The binder covers a largely helical surface of bacterial NAD(P)H-dependent oxidoreductase subunit E, where a phenylalanine, a valine and an isoleucine lie among acidic side chains and lysines.

Target sequence: MSWNDSMIKQAKKIIKMYPQKRSAIGPLLHLAQSKDGYISDDSIAVISELVGITEVQVKSVSTFYSMYKQEPTGKYLLSVCKSISCEINNSKEIIDVVKDFTGLNNNETDENDLFTFEAVECIGACGGAPAMQINYETVEGLSSENTIKLCEWLKEEQPDVIIAEEMQDNFGGTKSFDWAIKDQSGTTGSVPGFQTFNTTKEKK

Starting binder, a nanobody: EVQLVESGGGVVQPGGSLRLSCVASRITSSKNIYAWYRQTPGNQRDWLATILRKGRTVYADSVKGRFTVSRDNAKNTVYLQMNSLRPEDTALYYCRDTYIMYWGQGTLVTVSS

The two are predicted to dock like this:
Amino acid sequence: MSWNDSMIKQAKKIIKMYPQKRSAIGPLLHLAQSKDGYISDDSIAVISELVGITEVQVKSVSTFYSMYKQEPTGKYLLSVCKSISCEINNSKEIIDVVKDFTGLNNNETDENDLFTFEAVECIGACGGAPAMQINYETVEGLSSENTIKLCEWLKEEQPDVIIAEEMQDNFGGTKSFDWAIKDQSGTTGSVPGFQTFNTTKEKK
Amino acid sequence: EVQLVESGGGVVQPGGSLRLSCVASRITSSKNIYAWYRQTPGNQRDWLATILRKGRTVYADSVKGRFTVSRDNAKNTVYLQMNSLRPEDTALYYCRDTYIMYWGQGTLVTVSS
């Protein structure tokens, strides 16, 4: 799965945004993962050549951070917070519901390649717990009921674009913080919802 | 053909009990997830309860403590035990199988004197 000329052009633009090429490794890994749904060996080789570091060095960065997947994932990556702060807000119940709904243990993908489940450390969203991410788009204030409805919606509708505000409006509860600006951008596949360089796509 | 067949509906007095059954024909799987819904005329279907693959149950607040969902995988049957029935529980009750994404035909429950 080679990078086409358009992706190489985009990668070179990303590299120019940094004073040192190696500072672009993270954004380039996000680009690679948005293409393939995981970090392939071909993508590691391309990033190595573009940045001018060894493939082992690129691989080391990609394996250090859990957001970079080393194997193909399902269409929807379900990430549930397991931190102590989230446990206080009943996130263990949400973890159990998602595991029972999908039939998956941690880091497993179902037989239909629809869901991959992971339990992850919370990244500072204590007031919004229980929280879950679907392809790195966050929904907060979950209950067992709304978690089941969200998972059923994913299974039935199989949306190609995951939009955090759409999920929050339909399935979420009380947010930990309102960021004020309605964001209708979303992710396709297991790529995080934040784009490093103002590349947002509106829902069609 | 795949079908879900609800049964056990009928007329019952307020405070009474009723047990609904949902039999899944032609599909047998411990992987299936079942839910019960109800619908009154002119309204959307209201979710009541879900029983997950391993038997975990989740209930709508309106029926917690009165309704119990269970499953018998050997018989491909899901049950809804309804206790302390009220007139507002009068509705058409549906079973849904989320593995095959199918609705049953419904069974009518009437709670009246």

Numbering runs sequentially along each chain, not by an antibody scheme; CDR1, CDR2 and CDR3 are the nanobody's variable loops. All structures and binding effects here are model predictions, and experiments might show otherwise. Each variant is built on, and compared with, the best design so far, called the incumbent.

What follows from I to M at position 33, where the CDR1 isoleucine rests against target F101?

Prediction: Predicted affinity increases, and this variant becomes the incumbent. M33 still meets target F101, while binder R56 gains contact with target D96 and binder L52 loses target I148. Flexible, unbranched methionine may let the neighboring loop settle differently.

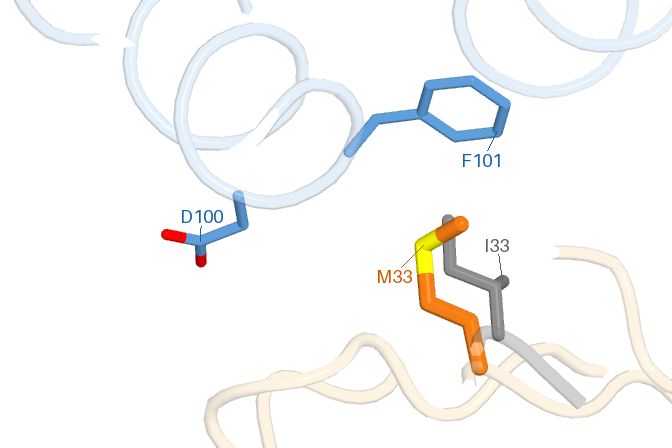
I to M at position 33, with the old side chain gray, the new one orange, and target D100 and F101 blue. The close-ups each come from a single predicted structure, whose polar contacts are dashed; the text goes by what most predictions agree on, which may be fewer bonds.

In CDR3, binder M101 lies against target K155 and E156. How does M to L at position 101 fare?

Prediction: The substitution decreases predicted affinity. Leucine keeps both contacts, but binder L52 loses target V97. The branched side chain may shift how the nanobody sits.

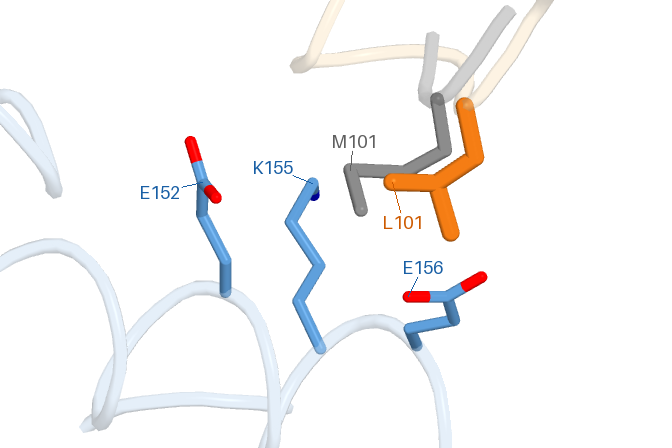
M to L at position 101, beside target E152, K155 and E156.

Binder T50 in CDR2 touches target I148, while Y99 in CDR3 hydrogen-bonds to target E111 and, through its backbone, K155. What comes of T to D at position 50 with Y to F at position 99?

Prediction: Predicted affinity decreases sharply. D50 still touches target I148 but brings negative charge near target E152. F99 keeps the backbone bond but, lacking a hydroxyl, loses the bond to E111. Either change could be responsible.

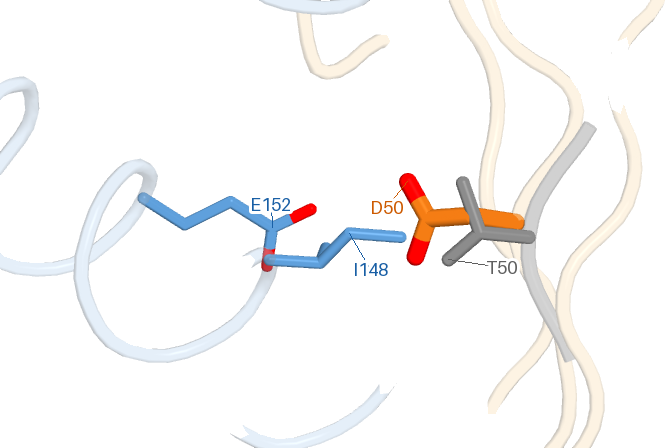
T to D at position 50, with target I148 and E152.

What about L to M at position 52, where the CDR2 leucine nestles against target V97, D100 and F101?

Prediction: A large decrease in predicted affinity follows. Methionine keeps target D100 and reaches I148 but leaves V97 and F101, and binder T98 loses target E152. Leucine's shape probably suits this hydrophobic patch better.

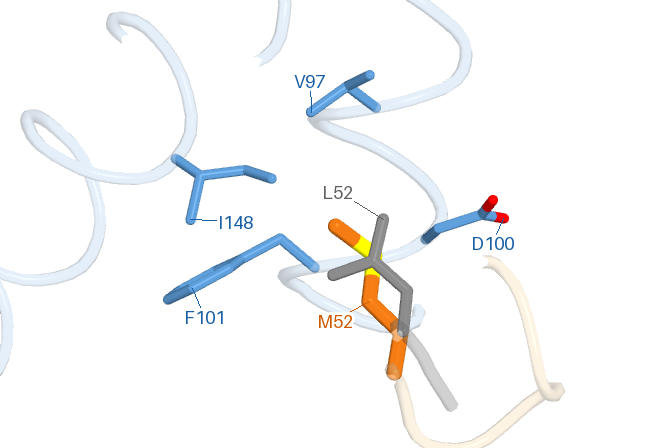
L to M at position 52, among target V97, D100, F101 and I148.

Binder R53 in CDR2 hydrogen-bonds to the backbone of target D100 and F101 and touches G103. What does R to K at position 53 do?

Prediction: Predicted affinity decreases greatly, and the nanobody cannot be placed reliably. Charge alone seems insufficient: lysine lacks the broad, flat group with which arginine can bridge backbone oxygens.

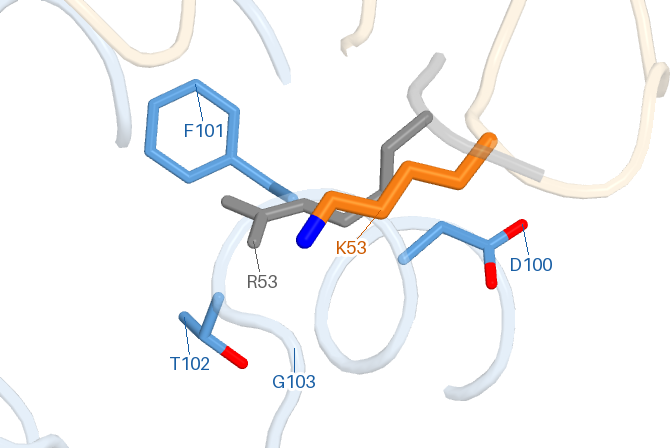
R to K at position 53, near target D100, F101, T102 and G103.

How does the design respond to R to W at position 96, where the CDR3 arginine forms a salt bridge with target E156?

Prediction: There is a steep decrease in predicted affinity, with no dependable binding arrangement. Bulky, neutral tryptophan cannot pair with glutamate's charge, a likely reason.

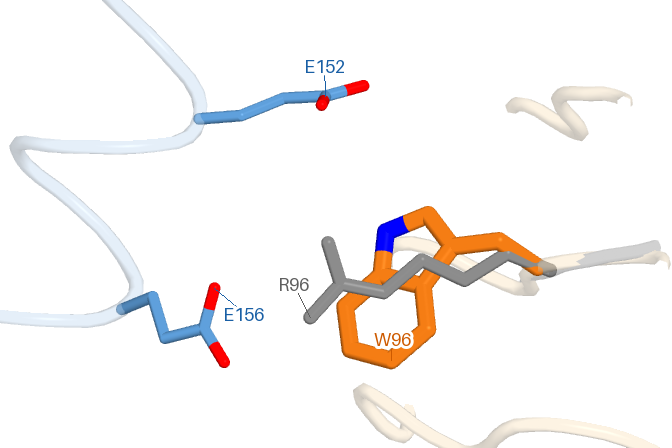
R to W at position 96, overlaid on the earlier design's pose, with target E152 and E156.

Binder Y59 in CDR2 only grazes target E145. What is the effect of Y to V at position 59?

Prediction: Predicted affinity is essentially unchanged, so the incumbent stays. Valine grazes the same glutamate, to which binder D61 gains a backbone hydrogen bond. The aromatic ring apparently contributes little.

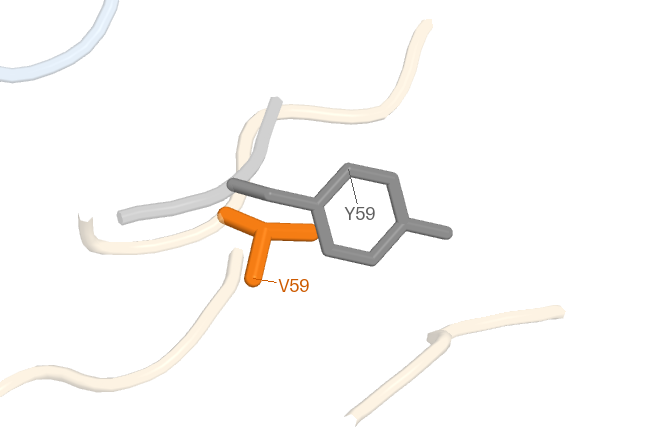
Y to V at position 59, with no target residue close enough to draw.

Also in CDR2, K54 brushes target D100, and V58 sits against target S144 and I148. What happens with K to S at position 54 plus V to T at position 58?

Prediction: Together they decrease predicted affinity substantially, leaving the binding geometry uncertain. A polar hydroxyl beside target I148 may be costly, though the two substitutions cannot be separated.

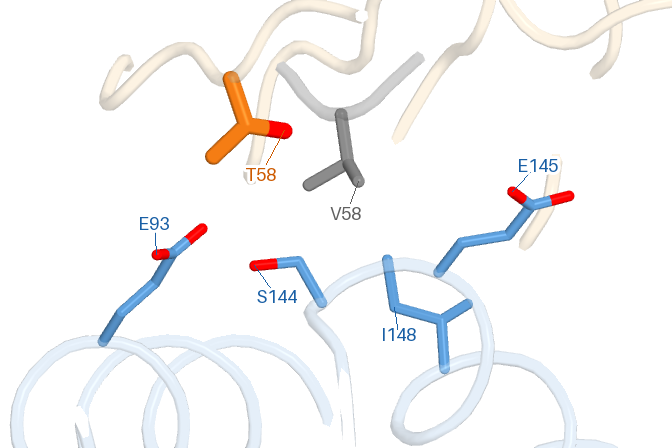
V to T at position 58, with target E93, S144, E145 and I148.

Binder T98 in CDR3 leans on target E152. Where does T to K at position 98 lead?

Prediction: Predicted affinity decreases markedly, and no trustworthy pose emerges. Lysine might look like a natural partner for glutamate, but perhaps it is too long for this spot.

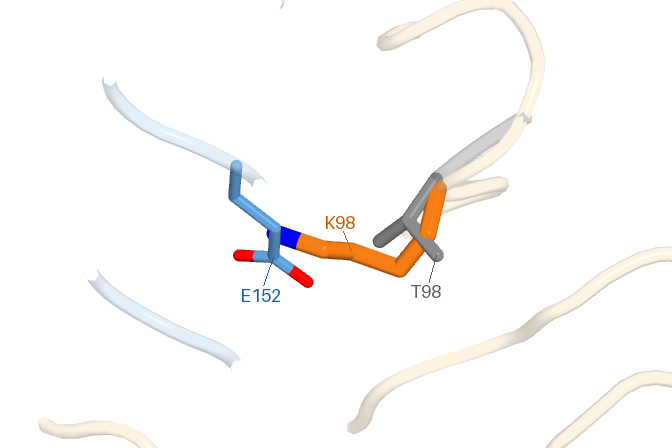
T to K at position 98, overlaid on the earlier design's pose, with target E152.

Binder L52 contacts target V97, D100 and F101, and binder Y99 bonds to target E111 and K155. What if L to I at position 52 accompanies Y to F at position 99?

Prediction: The decrease in predicted affinity is large, and the nanobody's placement is unresolved. Branching nearer the backbone may spoil the fit at 52, the missing hydroxyl at 99 may matter, or both.

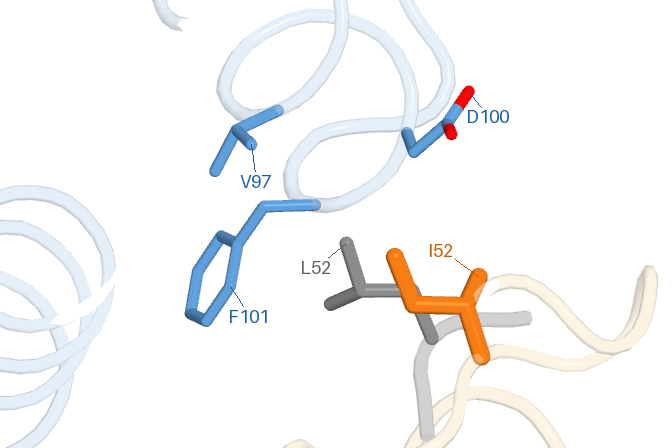
L to I at position 52, overlaid on the earlier design's pose, with target V97, D100 and F101.

Binder R53 bonds to the target backbone at D100 and F101, while binder R96 pairs with target E156. What results from R to Y at position 53 with R to G at position 96?

Prediction: Predicted affinity decreases steeply, without a reliable model of the complex. Losing both arginines plausibly removes polar anchors from two loops, in unknown shares.

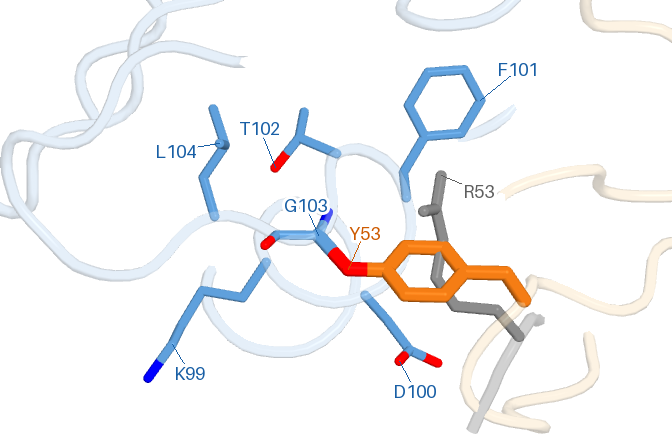
R to Y at position 53, alongside target residues K99 through L104.

In CDR3, T98 touches target E152, and M101 touches target K155 and E156. How do T to Q at position 98 and M to Y at position 101 perform together?

Prediction: This pair greatly decreases predicted affinity and yields no convincing pose. Both replacements are larger, so either might crowd the target helix.

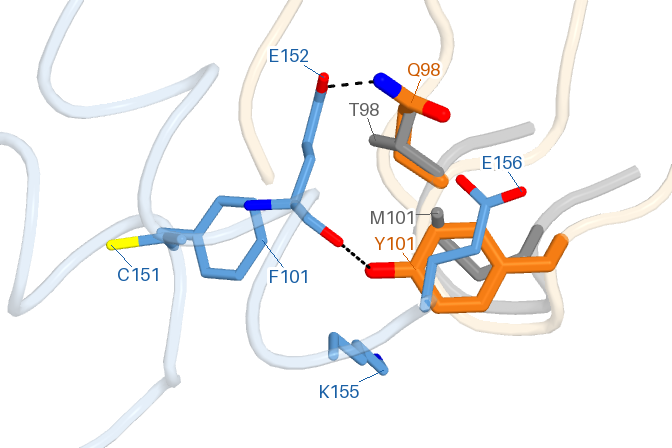
T to Q at position 98 and M to Y at position 101, with target F101, C151, E152, K155 and E156.

Binder M33 rests on target F101, near binder R53's bonds to the target backbone. What follows M to L at position 33 with R to V at position 53?

Prediction: Predicted affinity decreases. L33 keeps the contact, while V53 merely skims target D100 and F101. The lost hydrogen bonds are a likely cause, although leucine may contribute. The contacts do not explain why a pose survives here but not with lysine at 53.

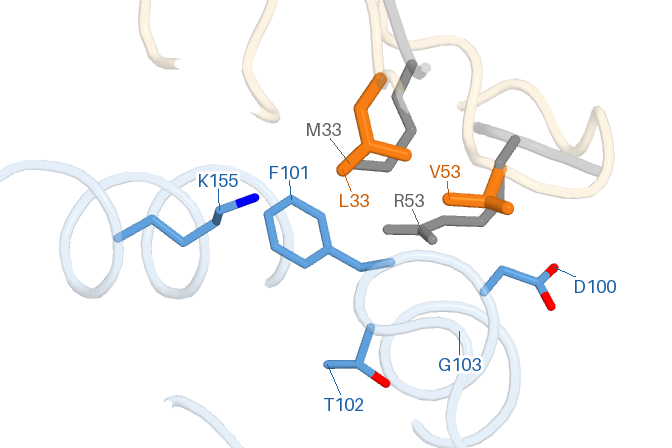
M to L at position 33 and R to V at position 53, with target D100 through G103 and K155.

Binder K54 lightly touches target D100, and binder Y99 bonds to target E111 and K155. What comes of K to G at position 54 with Y to D at position 99?

Prediction: Predicted affinity increases, and both substitutions enter the incumbent. G54 has no stable target contact, while D99 keeps the backbone bond to target K155 and adds a salt bridge with it. Binder L52 regains target I148. Target E111 loses its links to binder positions 31 and 99, and binder R53 and T98 release target G103 and E152, respectively. The new charge pair may outweigh those losses, or glycine may help CDR2 settle.

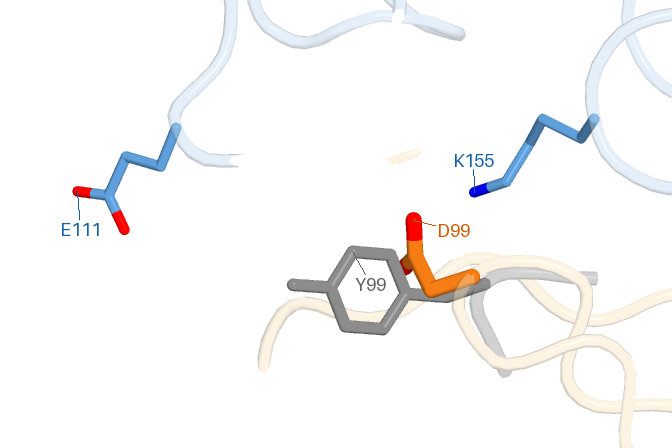
Y to D at position 99, with target E111 and K155.

Binder S29 in CDR1 makes no lasting contact with the target. What does S to N at position 29 do?

Prediction: Predicted affinity holds about level, and the incumbent keeps serine. Asparagine finds no steady partner either, which probably explains the result.

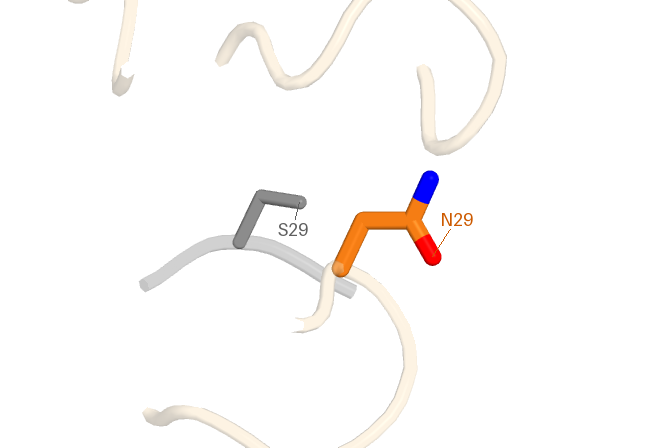
S to N at position 29, with no target residue near enough to show.

The best design overall carries I to M at position 33, K to G at position 54 and Y to D at position 99. Its predicted affinity is far above the starting design's, with moderate confidence in the modelled interface.

Final sequence: EVQLVESGGGVVQPGGSLRLSCVASRITSSKNMYAWYRQTPGNQRDWLATILRGGRTVYADSVKGRFTVSRDNAKNTVYLQMNSLRPEDTALYYCRDTDIMYWGQGTLVTVSS

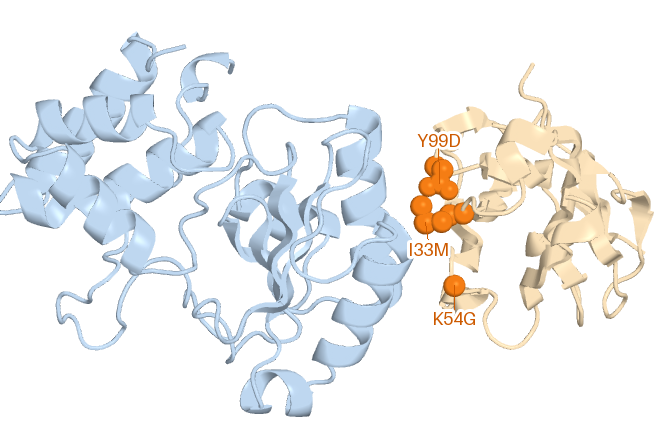
The final complex, with the target pale blue, the binder pale orange and the changed side chains as orange spheres.

The predictions favor a hydrophobic center: binder M33 on target F101, binder L52 across target V97, F101 and I148, and binder T50 and V58 against I148. Around it, they favor arginine at 53 for the target backbone, arginine at 96 for target E156, and aspartate at 99 for target K155, the last tested only alongside glycine at 54. Compact threonine at 98 and flexible methionine at 101 fare better than the alternatives tried, while binder positions 29 and 59 each tolerate a change.

They argue against removing either arginine or enlarging residue 98 and, less certainly because the substitutions come in pairs, against an acid at 50 or a polar group at 58. Even conservative swaps, such as methionine at 52 or lysine at 53, can sharply decrease predicted affinity.